# A nanobody against a Zona occludens toxin N-terminal domain-containing protein

Our target is a Zona occludens toxin N-terminal domain-containing protein: MSLFDYFKKKQEAKLQAARKPAFSALHTEKGEYMAFQDKLKGHSLILLILGRRGSGKTALGMKLLEFLSRQKRKTYCIGFSKAKLPLRIKKAESIEDIPNGAAVLIDEGAVLFSARDAMKKDNKAIGKLLAIARHKDLSLILITQNSAMIDLNVLRLSDTLLIKEPSMLQSRFERKALKDFYDKAVPHFAEKGEAGKKPLVYVFDDDFEGLLNFSLPEFWNESVSKSFR

Our starting nanobody, numbered sequentially rather than by an antibody scheme: QVQLQESGGGLVQAGGSLRLSCAASGSFSSSARWTWYRQAPGKQREWVATMRGITSIKYASSVEGRFTLSRDNAKNTVYLQMNSLKPEDTAVYYCNLTKLLFDYWGQGTQVTVSS

A model of the two together, with the target as the first chain:
């Protein structure tokens, strides 16, 4: 391979990578994905990530944080103290320390200690966290695993639901409101193997409902995985 | 269960004004969609106006320029200011609130515009 061929191939790969979207719409049920993407870029949203353990919820949360960081948004996470992250994604101990207008990723296991004041483990803890995020004009990306902490009030205050594959128990025994969301999402995972399901997310948003595909964040590694922690 | 309660309807002479209110019993995201519909006797329900957030307010052509939709997030309430009322505006006015898969309706408030 000539030096010119090497340089040309490297340039083409860089250009192709720069054109690759963070998310691609595979199916649109309602609305338009680009309207949702524009809202995600330009507004502060409360996003809930739901689904079974091991479905790739942390990867999705980190992908969203990577996307917003590239939009020049200040980006933080709580509950990832051991993760190796790029410098642009800052680790915080408390939501109160995060500057107004920033984006923050919080794992459900961190919810009870994400504010300076102790919060009791109950379904009201997430509601209180959402209120703080609203007051500070934050984009909050909340990874949830235990649907017992998600009630109708939390759903009504949320802007976007991001559904990863639910477990059999979640799809059969959830509260009525959550069951309705899972019933619409489940068929989109049923025709895929495990490797094919992990890069998928079903989105409920007022501007878009449908199935997205995403790639792992460029910084993804074992230290970022929820199972490592 | 969320309940929506409309108020502010009544009898008014043509050219007059009314302000309708729709109050929700629970809190919703500011991105929730609030819609007014109306239905005159013997007619199909007609879309009047829709608000989603502060950046997306749309009106039916029959009311544009005369009706104004606004909200008070602290009270979980939206308002429909109706000016320059015409007899054709006579109807039961219904408030609708949608967010994701949630879809709530009020019971309606009567507006009567006499000639």
């Amino acid at each position: 391979m000539s030096l010119f061929d090497y340089f040309k191939k490297k340039q083409e790969a860089k250009l192709q990578a720069a054109r690759k979207p963070a998310f691609s719409a595979l199916h649109t049920e309602k609305g338009e994905y680009m309207a949702f993407q524009d809202k995600l870029k330009g507004h502060s949203l409360i996003l809930l990530i739901l689904g079974r353990r091991g479905s790739g919820k942390t990867a999705l949360g980190m992908k969203l944080l990577e996307f917003l960081s590239r939009q020049k948004r200040k980006t933080y996470c709580i509950g990832f103290s051991k993760a190796k992250l790029p410098l642009r994604i800052k680790k915080a101990e408390s939501i109160e320390d995060i500057p107004n207008g920033a984006a923050v990723l919080i794992d459900e296991g961190a919810v009870l200690f994400s504010a300076r004041d102790a919060m009791k483990k109950d379904n009201k803890a997430i509601g209180k966290l959402l209120a703080i995020a609203r007051h500070k004009d934050l984009s909050l990306i909340l990874i949830t695993q235990n649907s017992a902490m998600i009630d109708l009030n939390v759903l009504r205050l949320s802007d976007t639901l991001l559904i990863k594959e639910p477990s059999m128990l979640q799809s059969r025994f959830e509260r009525k409101a959550l069951k309705d969301f899972y019933d619409k999402a489940v068929p989109h995972f049923a025709e895929k193997g495990e490797a094919g399901k992990k890069p998928l997310v079903y989105v409920f948003d007022d501007d878009f409902e449908g199935l997205l595909n995403f790639s792992l964040p460029e910084f993804w590694n074992e230290s970022v995985s929820k199972s490592f922690r | 269960q969320v309940q929506l309660q409309e108020s502010g309807g009544g009898l008014v002479q043509a050219g007059g004004s009314l302000r309708l209110s729709c109050a929700a019993s629970g809190s919703f995201s500011s991105s929730a969609r609030w819609t007014w519909y109306r239905q005159a006797p013997g007619k199909q329900r007609e879309w009047v106006a829709t608000m989603r957030g502060i950046t997306s307010i749309k009106y039916a052509s029959s009311v544009e320029g005369r009706f104004t939709l606004s909200r008070d997030n602290a009270k979980n309430t939206v308002y429909l200011q109706m000016n320059s009322l015409k007899p054709e505006d006579t109807a039961v006015y219904y408030c609708n609130l949608t967010k994701l898969l949630f879809d709530y309706w009020g019971q309606g408030t009567q507006v009567t515009v006499s000639s």

Every structure and effect here is a model's prediction, plausible but untested by experiment.

## CDR1 and CDR2

We begin with S30I+R52K+T55R, one edit in the binder's CDR1 and two in CDR2. The starting design has no reliable pose, so we cannot say what the old residues touch. Taken together, these edits appear to favor binding in the model, and the mutant becomes the current lead. K52 forms a salt bridge with target D207, while I30 and R55 find no stable partner. That charge pairing may help, but we cannot divide the credit.

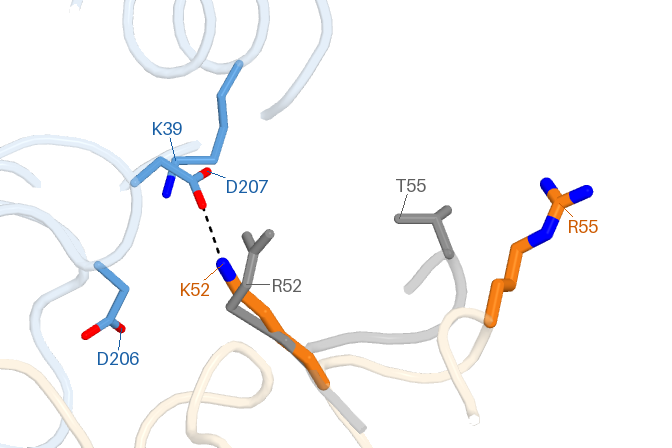
R52K+T55R near target K39, D206 and D207, with old side chains gray, new ones orange and target residues blue. These views use one predicted model apiece and draw its polar contacts as dashes; the description keeps to bonds found in a majority of the models.

Next is S31F in CDR1, where the serine hydrogen-bonds to target D159. This mutant is predicted to bind more tightly than the current lead, and replaces it. The phenylalanine lies against target K39, H43, L45 and D159. Covering that broader surface probably repays the lost hydrogen bond.

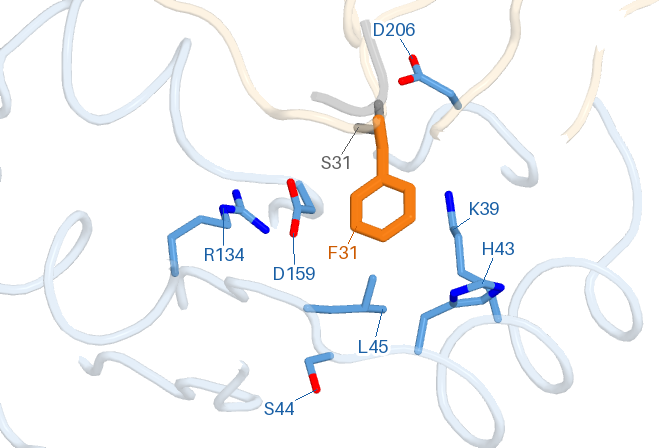
S31F among target K39, H43, L45 and D159.

Nearby, binder F28 rests against target R156. Modeling suggests that, upon F28S, the binder loses affinity. The serine makes no lasting contact, and binder V2 and S29 also lose their hold on R156. The ring may steady this whole corner by lying along the arginine.

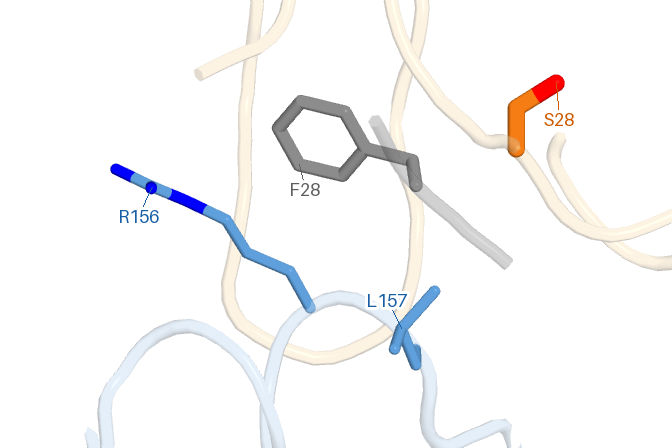
F28S beside target R156 and L157.

When you put F31N into the binder, removing the ring that covers target K39, H43, L45 and D159, predicted affinity holds. We keep F31. The asparagine hydrogen-bonds to D159, binder S29 gains a hydrogen bond to target R134, and binder K99 forms a salt bridge with D159. These polar contacts may offset the lost packing.

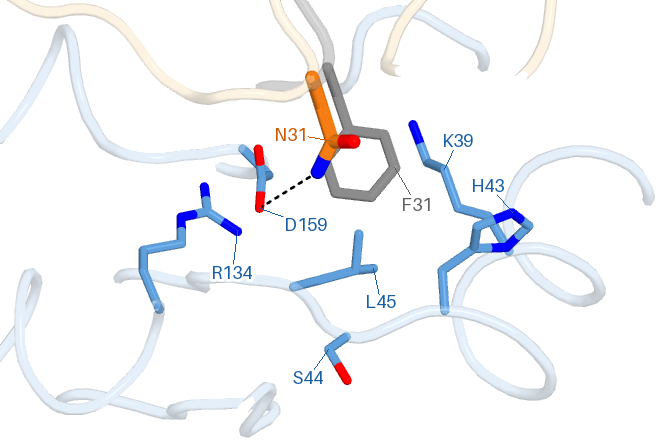
F31N near target H43, L45, R134 and D159.

## CDR3 and the patch around target F181

Binder L101 sits against D180, F181 and K184 on a target helix. Taken on its own, L101F appears to weaken predicted binding. The ring contacts target L161 and F181 instead, and binder F102 loses its contact with F181. A bulky, rigid side chain here may crowd its neighbor.

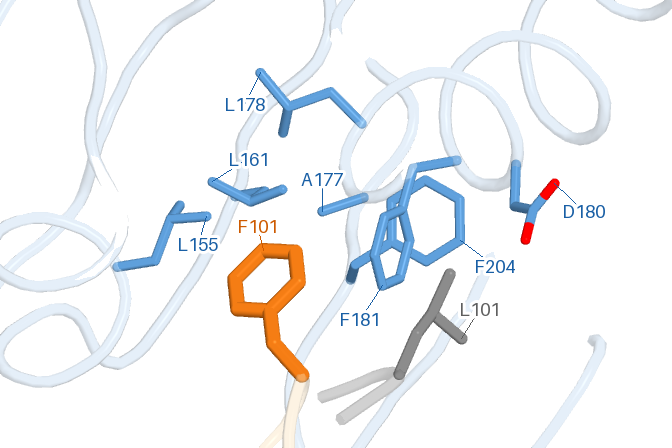
L101F near target L161, D180 and F181.

One position back, binder L100 nestles against target L161, F181, F204 and D205, with a backbone hydrogen bond to D206. L100I is probably looser than the current lead, by the model's estimate. Isoleucine keeps all those partners, but binder L101 loses target K184 and binder F102 loses target F181. Branching closer to the backbone may nudge the loop out of place.

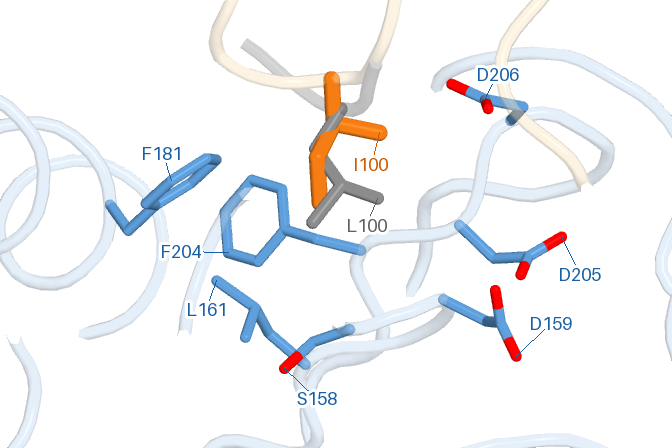
L100I among target L161, F181, F204 and D206.

## CDR1 beside target R156 and D159

Now consider F28L+S29N+R33G. Binder F28 leans on target R156, S29 hydrogen-bonds to the R156 backbone and to target D159, and R33 has no regular partner. Modeling suggests that this mutant loses affinity. N29 keeps the D159 bond but not the backbone one, L28 only grazes target R134, and G33 only grazes target D206. Binder K52 also loses its salt bridge. A weaker grip on R156 is a plausible cause, though no edit is isolated.

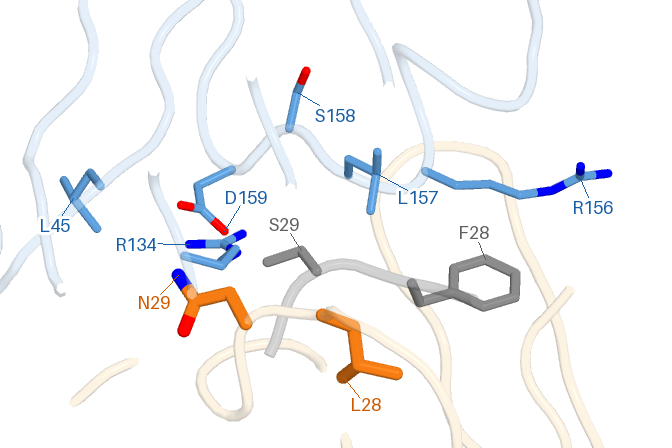
F28L+S29N near target R134, R156 and D159.

When you put in S29I alone, replacing the serine that bonds to target R156 and D159, predicted affinity falls sharply. The model no longer places the binder reliably, so we have no new contacts to read. Isoleucine cannot hydrogen-bond through its side chain, and it is probably too bulky for this close approach.

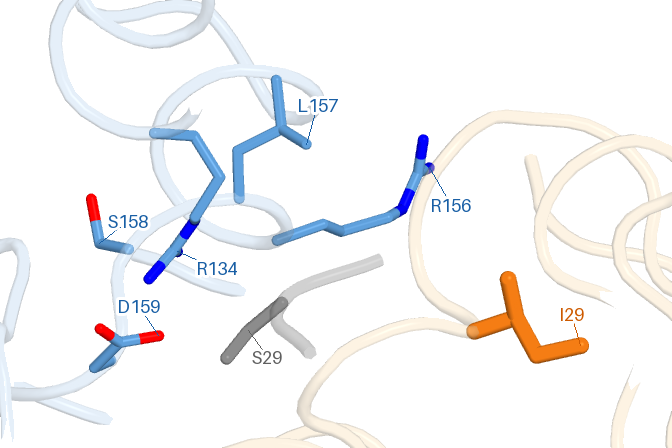
S29I, laid onto the current lead's pose, beside target R156 and D159.

## CDR3 between target R156 and D206

Binder K99 forms a salt bridge with target D206 and hydrogen-bonds to the backbone of target D159. Taken on its own, K99H appears to favor binding strongly in the model, and it becomes the current lead. The histidine hydrogen-bonds to D206 and to the backbone of target R156 and S158, while lying against R156, D159 and D206. A compact ring linking both stretches of the target seems to be worth more than the salt bridge.

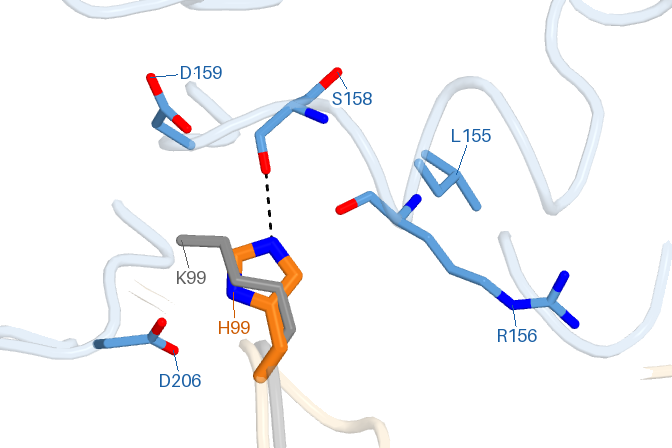
K99H among target R156, S158, D159 and D206.

In this lead, binder L101 touches target D180, F181, K184 and F204. L101M is probably indistinguishable from the current lead in computed affinity, so leucine stays. Methionine reaches the same partners, suggesting that a flexible hydrophobic chain fits where the phenylalanine ring fared worse.

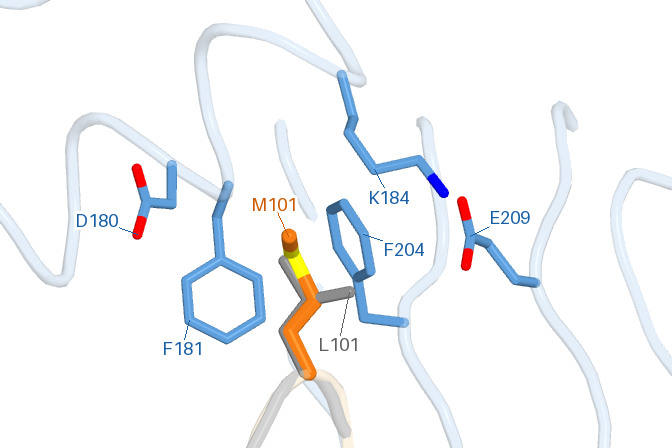
L101M against target D180, F181, K184 and F204.

Then we have R55K+L100F+Y104S. Binder R55 now makes the salt bridge to target D207, L100 occupies the L161, F181 and F204 patch, and Y104 brushes target R156. Modeling suggests a large loss of affinity. K55 and S104 have no stable contacts, F100 loses target F204 and D205, and binder H99 loses its bond to the R156 backbone. The larger ring may unseat CDR3, but the missing salt bridge could matter too.

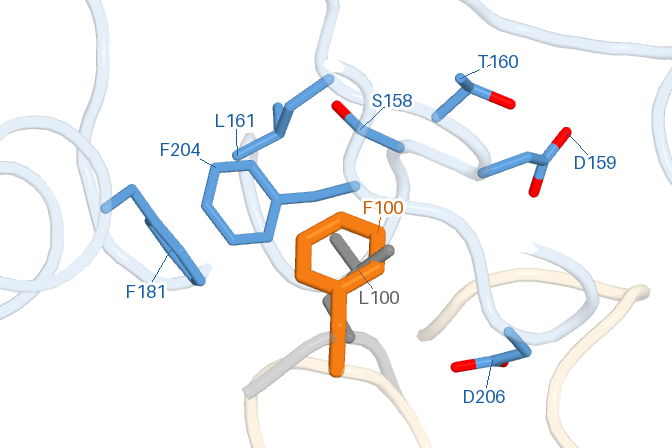
L100F near target D159, L161, F181 and F204.

## CDR1 and CDR3 along the target's surface

Binder F31 still covers target K39, H43, L45 and D159. When you put serine back with F31S, predicted affinity falls. The serine hydrogen-bonds to target D206 but gives up the ring's contacts, and binder I54 comes away from H43. Unlike the earlier asparagine, serine seems unable to make up for the lost packing.

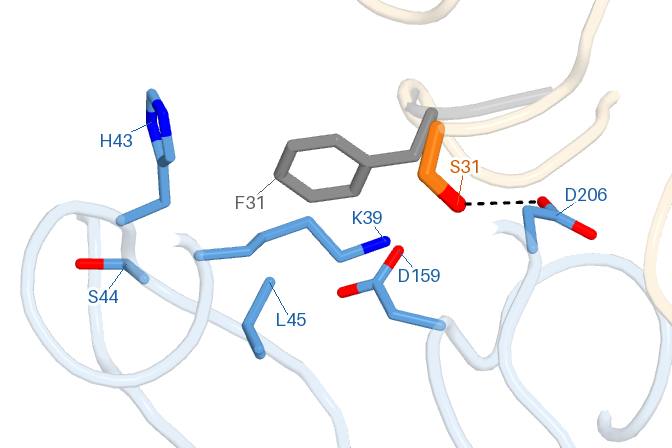
F31S near target K39, H43, D159 and D206.

F31Y+L101F+F102N changes that same ring, the leucine on the target's F181 helix, and binder F102, which lies against target L152, L155, R156 and F181. Together, these edits appear to disfavor binding in the model. Y31 hydrogen-bonds to the backbone of target S44 but loses H43, F101 extends to target K30 and E209, and N102 finds no consistent partner. Uncovering the hydrophobic patch under F102 may be costly, although L101F also fared worse alone.

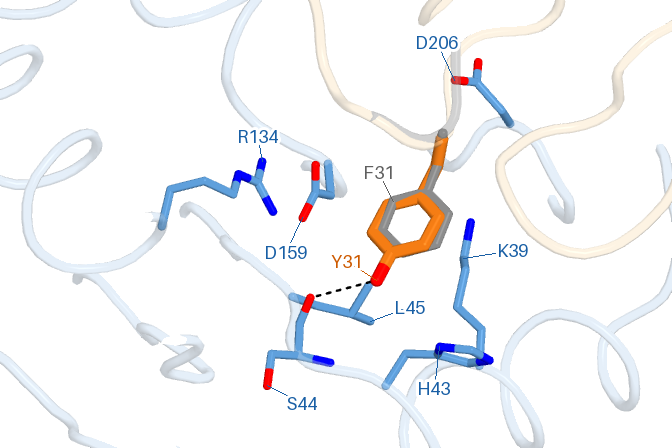
F31Y near target K39, S44, L45 and D159.

In I30K+F102N+Y104H, the binder's old residues touch target R134, that same hydrophobic patch and, lightly, target R156, respectively. This mutant is expected to be looser than the current lead. Binder K30 only skims R134 and its surroundings, N102 just reaches target F181, and H104 makes no lasting contact. The missing F102 ring is again a suspect, but it is never changed alone.

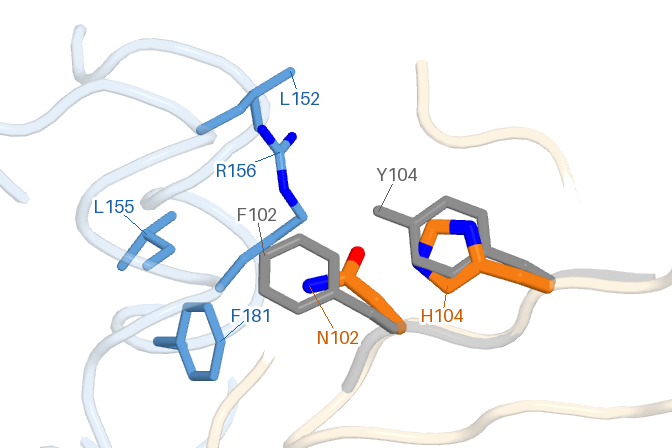
F102N+Y104H near target L152, L155, R156 and F181.

Binder S27 makes only glancing contact with target R156 and L157. Modeling suggests that, upon S27A, the binder retains its affinity, and we keep the serine. Alanine makes the same light contacts, so the hydroxyl probably contributes little.

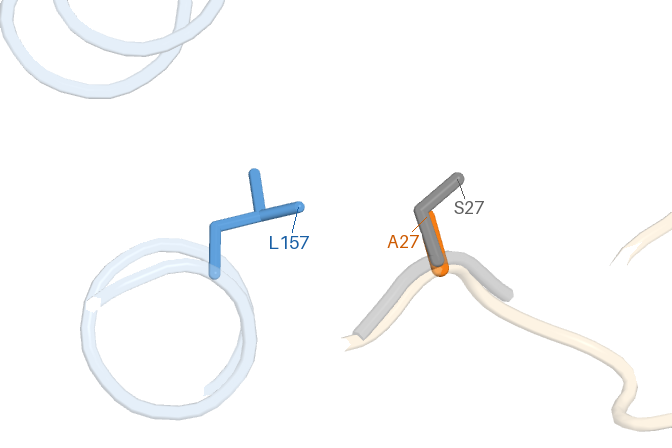
S27A beside target L157.

When you put in F31L, again replacing the ring over target K39, H43, L45 and D159, predicted affinity falls. Leucine keeps K39 and D159 but misses H43 and L45, and binder R55 loses its salt bridge to target D207. It seems to offer neither the ring's reach nor asparagine's polar compensation.

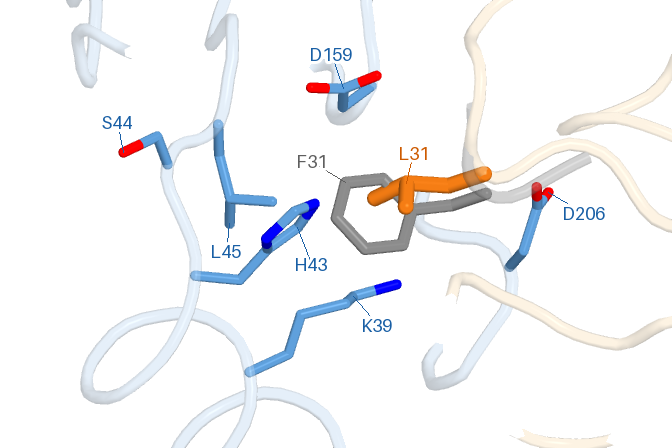
F31L near target K39, H43, L45 and D159.

## What this target wants

The best design carries S30I+S31F+R52K+T55R+K99H. It has a confidently modeled interface and is predicted to bind far better than the start: QVQLQESGGGLVQAGGSLRLSCAASGSFSIFARWTWYRQAPGKQREWVATMKGIRSIKYASSVEGRFTLSRDNAKNTVYLQMNSLKPEDTAVYYCNLTHLLFDYWGQGTQVTVSS

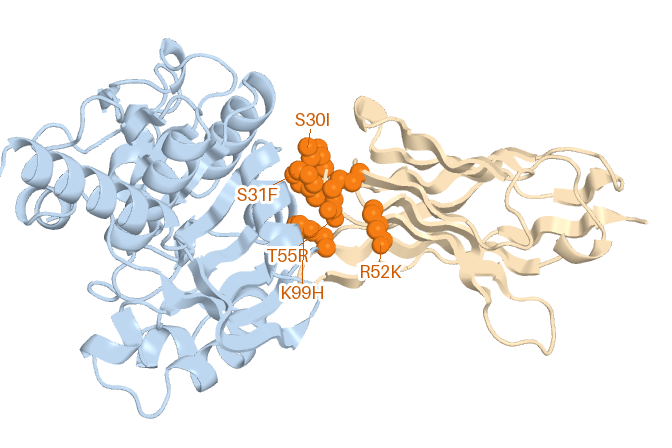
The final complex, with the target pale blue, the binder pale orange and side chains that differ from the start as orange spheres.

In CDR3, the predictions favor histidine at 99, hydrogen-bonding to target D206 and the R156 and S158 backbone. Hydrophobic residues then surround target F181: leucine at 100, leucine or methionine at 101 and, on less direct evidence, phenylalanine at 102.

In CDR1, they favor an aromatic ring at 28 against target R156, and a small polar serine at 29 bonding to R156 and D159. At 31 they favor phenylalanine across target K39, H43 and L45, though asparagine matches it in an earlier lead. Binder I30 against target R134 and the salt bridge from binder R55 to target D207 add support, but neither is tested alone.

The predictions argue against isoleucine at 29 or 100, phenylalanine at 101, serine at 28, and serine or leucine at 31. Hydrophobicity alone does not seem enough for this target, since side-chain shape and well-placed hydrogen bonds also appear to matter.